# Designing a minibinder against a DUF1828 protein

The target is a DUF1828 domain-containing protein from Aeromonadaceae, possibly a single domain of it: MLNRQCDYVLTGESPVHAHIVVNPTGWLEVEIAERGQCFVAELDKVFFRRGEQGMQLVCECAARQVSLSLESQDAFELYRMIDDARQELECLMCDL

The starting design is a minibinder of 63 residues: SPEEEEIDEFRQAYRIVKEALEESGSKEEVIERLEEAAEGDPFFAELLKDIFESLIAEIEEQQ

In silico complex, binder last:
């Protein structure tokens, strides 16, 4: 199983960079260097919703939500990676 | 789950585009179906269009 990695410029007041790893064992790993922020979320606990100028990735981490604003094409690329990883995980769980 | 499909903007839109691709015999039919599904919602119309164009570009790259 291979991790998928991507780098996006988040939209908003200040452009910051997000390094995102889609871990096929069921995790999304996010690092935003400009903010010193790192977190992980379960792939089943993330989703996309409308933002003001594109899409938001919403991550439900423990008892809070973290939202990342992305241009629509970046968000769709990430959605595809997440959806593919979810499907791979479901297939592996069925084979076990 | 059904709840994730209803909340996630891409899951619903992606399903609509995939169904249109499967049920249509031409690109023009797909476009007509997507315009109908958008029902005058400009954000949703653009989302459907972006997904459609991304999927077509991938198919063309693999050919």
């Amino acid at each position: 199983m291979l991790n998928r990695q991507c780098d996006y410029v988040l939209t908003g007041e200040s452009p910051v960079h997000a390094h995102i790893v889609v871990n096929p064992t069921g995790w999304l790993e996010v690092e935003i260097a400009e903010r010193g922020q790192c977190f992980v979320a379960e792939l089943d606990k993330v989703f996309f919703r409308r933002g003001e100028q594109g899409m938001q990735l919403v991550c439900e981490c423990a008892a809070r939500q973290v939202s990342l604003s992305l241009e629509s094409q970046d968000a769709f690329e990430l959605y595809r990676m997440i959806d593919d990883a979810r499907q791979e995980l479901e297939c592996l769980m069925c084979d076990l | 789950s059904p709840e994730e499909e209803e909340i996630d903007e891409f899951r619903q839109a992606y399903r609509i585009v995939k169904e249109a691709l499967e049920e249509s015999g031409s690109k023009e039919e797909v476009i007509e179906r997507l315009e109908e599904a958008a029902e005058g919602d400009p954000f949703f119309a653009e989302l459907l269009k972006d997904i459609f164009e991304s999927l077509i570009a991938e198919i063309e790259e693999q050919q």

The target's site has two sides. Its strands supply Phe47, Phe48, Arg49, Arg50 and Met55, while a helical stretch supplies polar Ser72 and Gln73, aromatic Phe76 and Tyr79, and positively charged Arg80 and Arg86.

Nothing here has been assayed: every structure and every effect on binding is a model's prediction. Each round makes one edit to the parent sequence, the best design so far, and is judged against it.

## The aromatic patch and the strand edge

The binder's Tyr14, in helix 2, rests against the target's Phe76 and Tyr79. How would Tyr14Ile change engagement with the target? Predicted engagement is about the same, and the parent sequence stands.

Isoleucine reaches both rings, which suggests that an aliphatic side chain can serve here. Elsewhere the binder gains some packing, but loses Asp8's hydrogen bond to the target's Phe48 backbone and Glu9's packing against the target's Arg50.

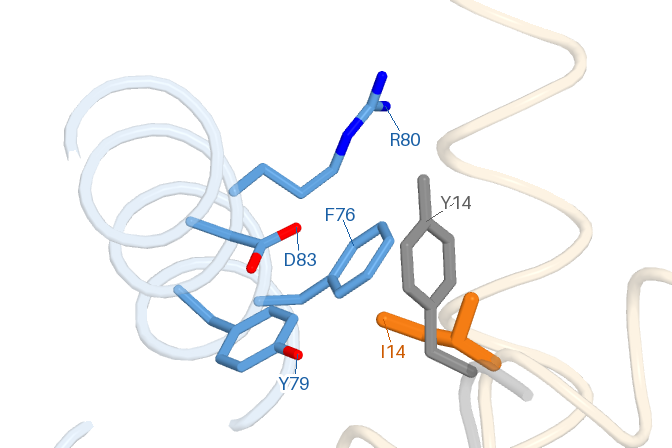
Tyr14Ile is shown with the old side chain in gray, the new one in orange, and the target's Phe76, Tyr79, Arg80 and Asp83 in blue. The close-ups each come from a single predicted structure, whose polar contacts are dashed; only those that persist from model to model count as bonds in the text.

Phe44, in the binder's helix 4, only grazes the target's Arg50. What is the expected effect of Phe44Glu on binding? Essentially none, so phenylalanine stays. An acid near an arginine might form a salt bridge, but this glutamate also makes only glancing contact, probably sitting too far out to pair.

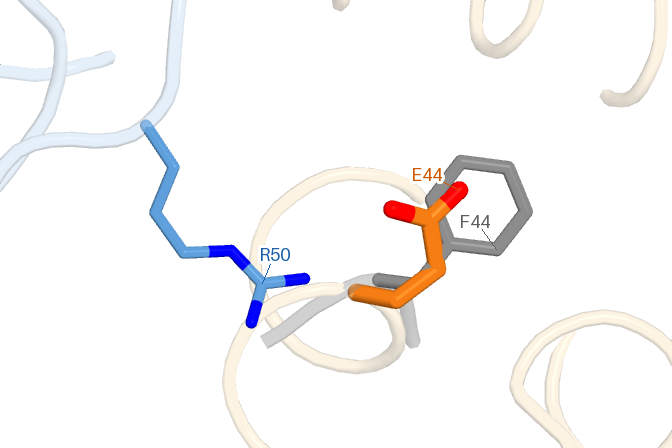
Phe44Glu is shown beside the target's Arg50.

The binder's Glu9, in helix 2, shares a backbone-to-backbone hydrogen bond with the target's Phe48. It also lies against the target's Arg49, Arg50 and Met55, forming a salt bridge with Arg50. Is binding impaired by Glu9Gln? Yes, the model predicts that it is, and the edit is dropped.

The variant cannot be placed on the target with confidence. Since glutamine keeps roughly the shape of glutamate without its charge, loss of the salt bridge is the likely cause.

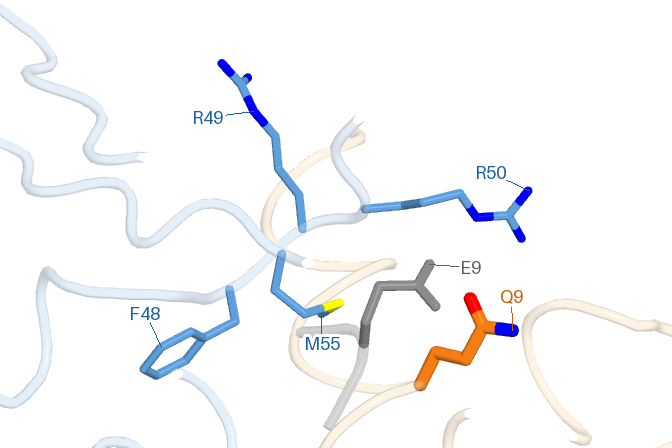
Glu9Gln is shown with the target's Phe48, Arg49, Arg50 and Met55.

## Along the binder's helix 4

Glu58, in the binder's helix 4, forms a salt bridge with the target's Arg80. How would Glu58Tyr alter engagement? It weakens predicted engagement and is set aside. No reliable bound arrangement emerges, but a reasonable inference is that a bulky, neutral ring cannot replace the acid opposite this arginine.

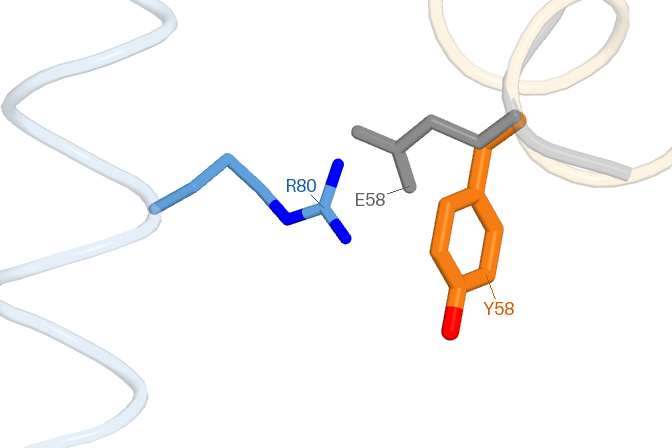
Glu58Tyr is shown near the target's Arg80, with the variant laid onto the earlier design's pose.

Take the same binder glutamate, paired with the target's Arg80. What should we expect of Glu58Asp? Binding is expected to stay much as it is, and the parent sequence keeps Glu58. Aspartate, though one carbon shorter, still makes the salt bridge. Together, the two edits suggest that charge matters more here than reach.

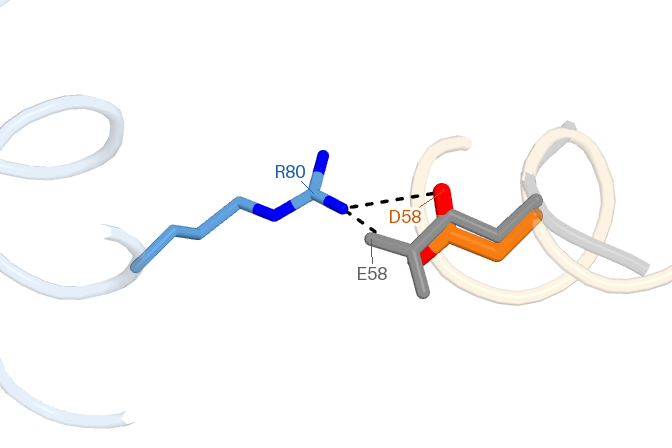
Glu58Asp is shown near the target's Arg80, with the old binder laid onto the new pose.

Earlier in that helix, the binder's Phe43 leans on the target's Arg50 and Met55. Does Phe43Tyr impair binding? Yes, predicted binding suffers, so phenylalanine remains.

The model settles on no trustworthy pose, leaving no new contacts to inspect. Tyrosine adds only a hydroxyl, which may lack either room or a hydrogen-bonding partner here.

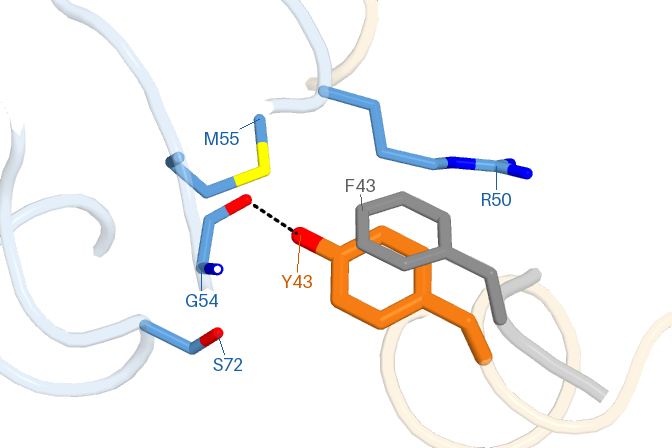
Phe43Tyr is shown with the target's Arg50, Gly54, Met55 and Ser72.

The binder's Asp50, also in helix 4, just brushes the target's Ser72. What would Asp50Ile do to engagement? It strengthens predicted engagement, and Ile50 joins the parent sequence.

Isoleucine packs against the target's Ser72 and Gln73. Even polar residues offer carbon atoms to pack against, and the edit probably helps by covering that surface while removing a charge that had no salt bridge to the target.

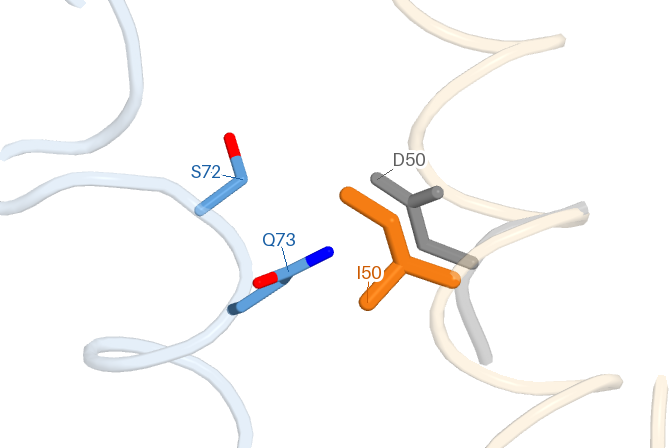
Asp50Ile is shown with the target's Ser72 and Gln73.

## Helices 1 and 2 and the loop between them

Ile7, in the binder's helix 1, sits against the target's Phe47. In short, what is the expected effect of Ile7Arg? It is expected to enhance binding, and Arg7 is carried forward.

Arginine touches the same ring, so the contacts in this round do not explain the gain. Its long side chain may preserve the packing while offering a charged tip to the surroundings.

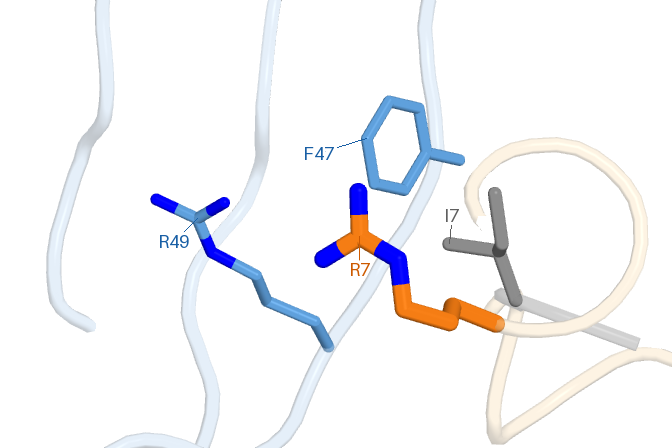
Ile7Arg is shown with the target's Phe47 and Arg49.

In the current parent sequence, Tyr14 contacts the target's Phe76, Tyr79 and Arg80 and hydrogen-bonds to that arginine. Is binding impaired by Tyr14Asn? No, it is roughly preserved in the prediction, though the edit is not adopted.

Asparagine touches only the target's Tyr79, while the binder's Leu47 picks up contact with the target's Met55. Either that compensates, or the tyrosine contributes less than its contacts suggest.

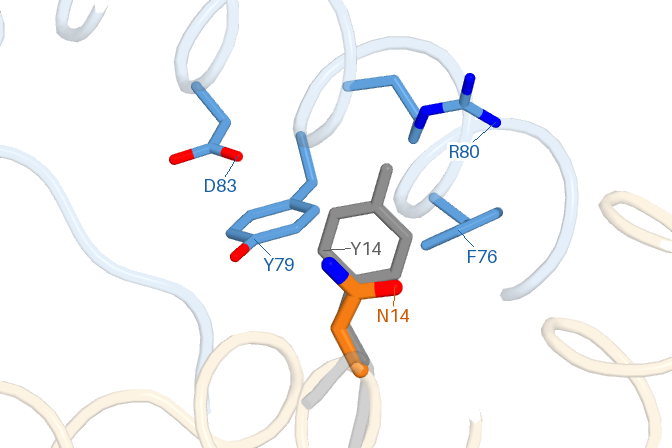
Tyr14Asn is shown with the target's Phe76, Tyr79, Arg80 and Asp83.

Gln12, in the binder's helix 2, has no lasting contact with the target. How would Gln12Arg change engagement? Modelled engagement is essentially unchanged, and glutamine stays. Arginine finds no steady partner either, so the added charge probably lies outside the interface.

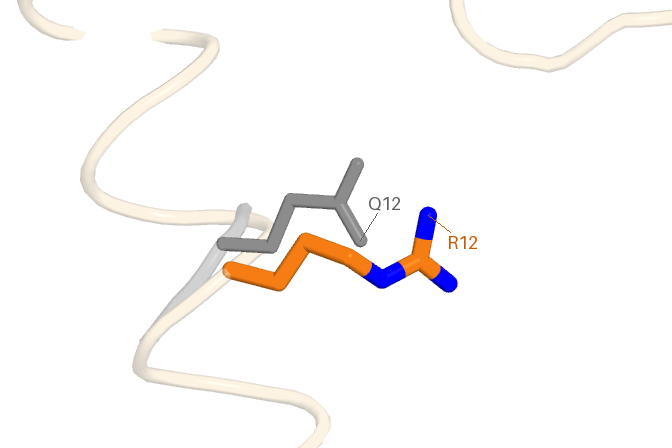
Gln12Arg is shown with no target residue close enough to draw.

Recall that the binder's Glu9 bonds to the target's Phe48 backbone, contacts its Arg49 and Met55, and pairs with its Arg50. What effect should Glu9Lys have? It is expected to diminish binding greatly, and it is rejected.

Lysine holds no steady contact, and the binder's neighboring Asp8 loses both its packing on the target's Phe47 and its hydrogen bond to Phe48. The binder's Arg11 also moves out of range of the target's Arg86. Repulsion from Arg50 is a likely cause, consistent with neutral glutamine hurting and positive lysine hurting more.

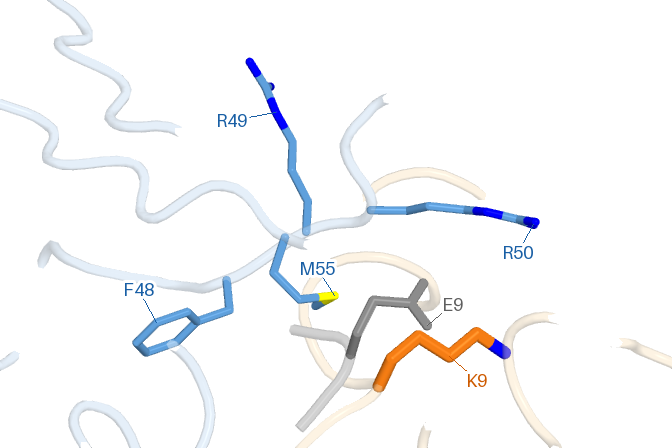
Glu9Lys is shown with the target's Phe48, Arg49, Arg50 and Met55.

Asp8, in the binder's loop between helices 1 and 2, touches the target's Phe47 and hydrogen-bonds to the backbone of its Phe48. Does Asp8Leu impair binding? Yes, according to the model, so aspartate is retained.

Leucine makes no stable contact. The binder's Glu9 also loses its backbone bond to the target's Phe48 and its packing on Arg49 and Met55, although the binder's Phe43 gains contact with the target's Gly54. A leucine side chain cannot hydrogen-bond, and this probably loosens the loop's alignment with the strand.

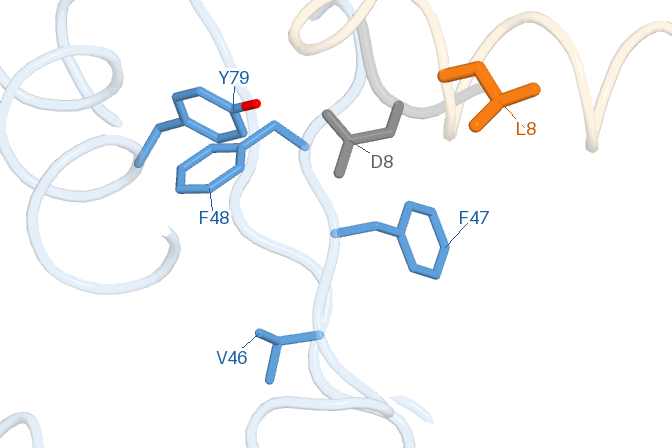
Asp8Leu is shown with the target's Val46, Phe47, Phe48 and Tyr79.

The binder's Phe10, in helix 2, nestles among the target's Phe48, Met55, Ala75, Phe76 and Tyr79, where strands meet helix. How would Phe10Met change engagement? It greatly strengthens predicted engagement, and Met10 enters the parent sequence.

Methionine touches the same residues, but the binder adjusts around it. Its Glu9 gains a hydrogen bond to the target's Arg50 backbone while giving up contact with Met55, its Arg11 meets the target's Tyr79, and its Phe43 meets the target's Gly54. A slimmer, flexible side chain may fit this hydrophobic pocket better than a rigid ring, letting its neighbors settle in.

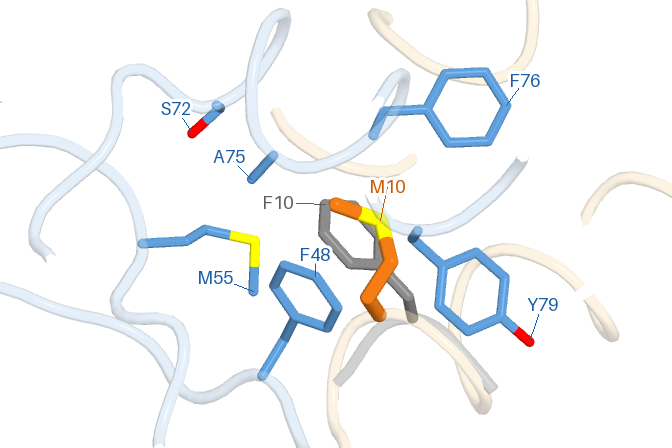
Phe10Met is shown among the target's Phe48, Met55, Ser72, Ala75, Phe76 and Tyr79.

## Around the target's helical face

Phe52, in the binder's helix 4, makes no consistent contact with the target. What is the expected effect of Phe52Leu? Little or none, and the parent sequence is unchanged. Leucine likewise stays clear of the target, which presumably explains why the smaller side chain makes no difference.

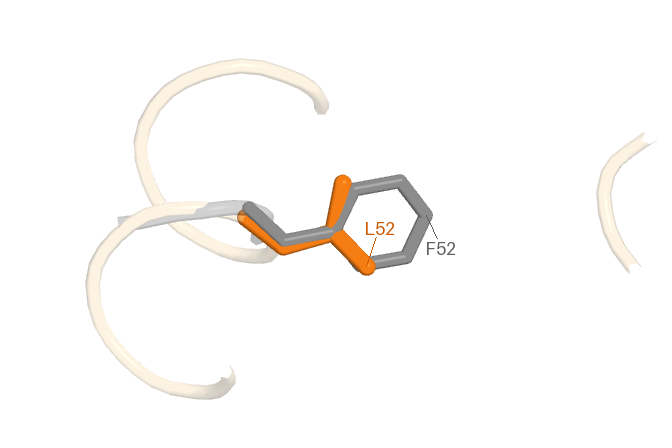
Phe52Leu is shown with no target residue near enough to appear.

The binder's Ile50, in helix 4, now rests on the target's Gln73. Is binding impaired by Ile50Met? No, predicted binding is preserved, but with no clear gain isoleucine stays.

Methionine spreads across the target's Ser72, Gln73 and Phe76. Touching more residues need not improve a design, and here the cost of ordering a flexible chain may offset the extra packing.

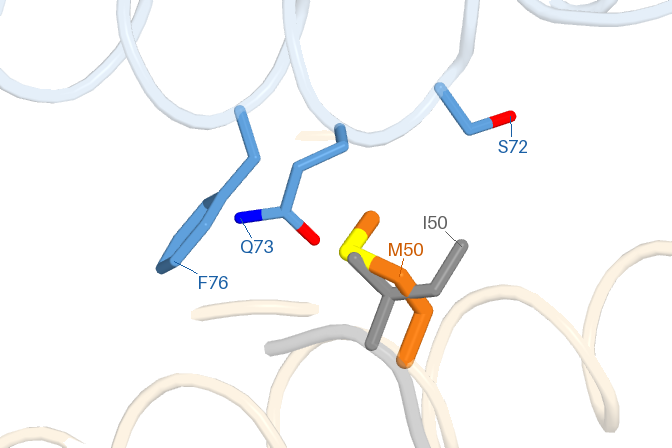
Ile50Met is shown with the target's Ser72, Gln73 and Phe76.

Back in helix 2, the binder's Tyr14 still lies against the target's Phe76, Tyr79 and Arg80, with a hydrogen bond to Arg80. How would Tyr14Phe affect engagement? It leaves computed engagement about level, and tyrosine is kept.

Phenylalanine keeps those packing partners without the hydrogen bond, and the binder's Leu55 loses touch with the target's Phe76. As the asparagine variant also suggests, that bond seems to add little.

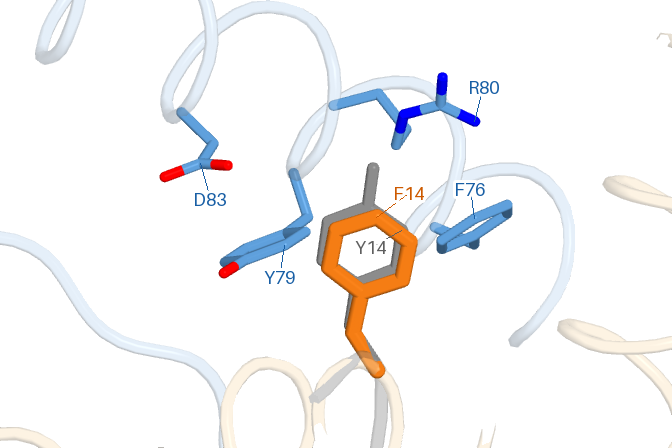
Tyr14Phe is shown with the target's Phe76, Tyr79, Arg80 and Asp83.

Arg11, in the binder's helix 2, touches the target's Tyr79 and sits near the like charge of its Arg86. What should we expect of Arg11Ala? No appreciable effect on binding is expected, so arginine remains.

Alanine still contacts Tyr79 and removes the pairing of positive charges. Meanwhile the binder's Ile50 reaches the target's Ser72, and the binder's Glu4 comes near the target's Asp44, another pairing of like charges. These small changes may cancel.

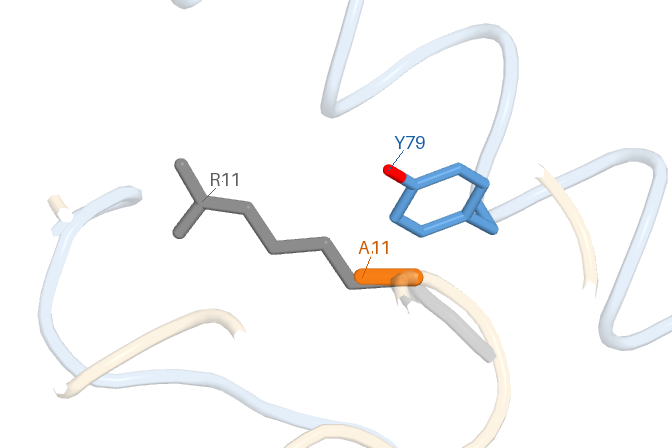
Arg11Ala is shown beside the target's Tyr79.

## The interface as a whole

The best design carries Ile7Arg, Phe10Met and Asp50Ile: SPEEEERDEMRQAYRIVKEALEESGSKEEVIERLEEAAEGDPFFAELLKIIFESLIAEIEEQQ

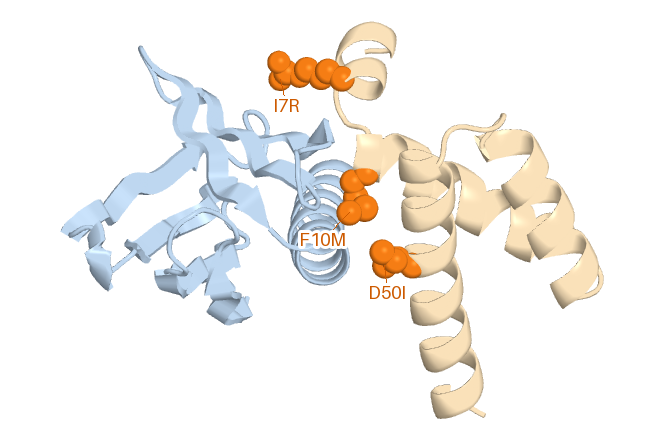
The final complex is shown with the target in pale blue, the binder in pale orange, and the side chains changed by Ile7Arg, Phe10Met and Asp50Ile as orange spheres.

This design is predicted to bind far better than the starting one, and its interface is modelled with confidence. In this complex the binder's Arg7 also forms a salt bridge with the target's Glu60, a possible reason for that edit's benefit.

So what does this target want from a binder? At the center, the predictions favor a flexible hydrophobic side chain at binder position 10, with methionine well ahead of phenylalanine in the pocket between the target's strands and helix. Along the strand edge they favor the binder's Arg7 against the target's Phe47, Asp8 bonded to the target's Phe48 backbone, and Glu9 paired with the target's Arg50. On the binder's helix 4 they favor phenylalanine at 43, a hydrophobic isoleucine or methionine at 50, and either acid at 58, facing the target's Arg80.

Binder positions 11, 12, 14, 44 and 52 tolerate the substitutions tried, with no clear predicted gain. The changes the predictions disfavor are neutralizing or, above all, reversing the charge at binder position 9, replacing the acid at 8 with leucine or at 58 with tyrosine, and adding a hydroxyl to the ring at 43.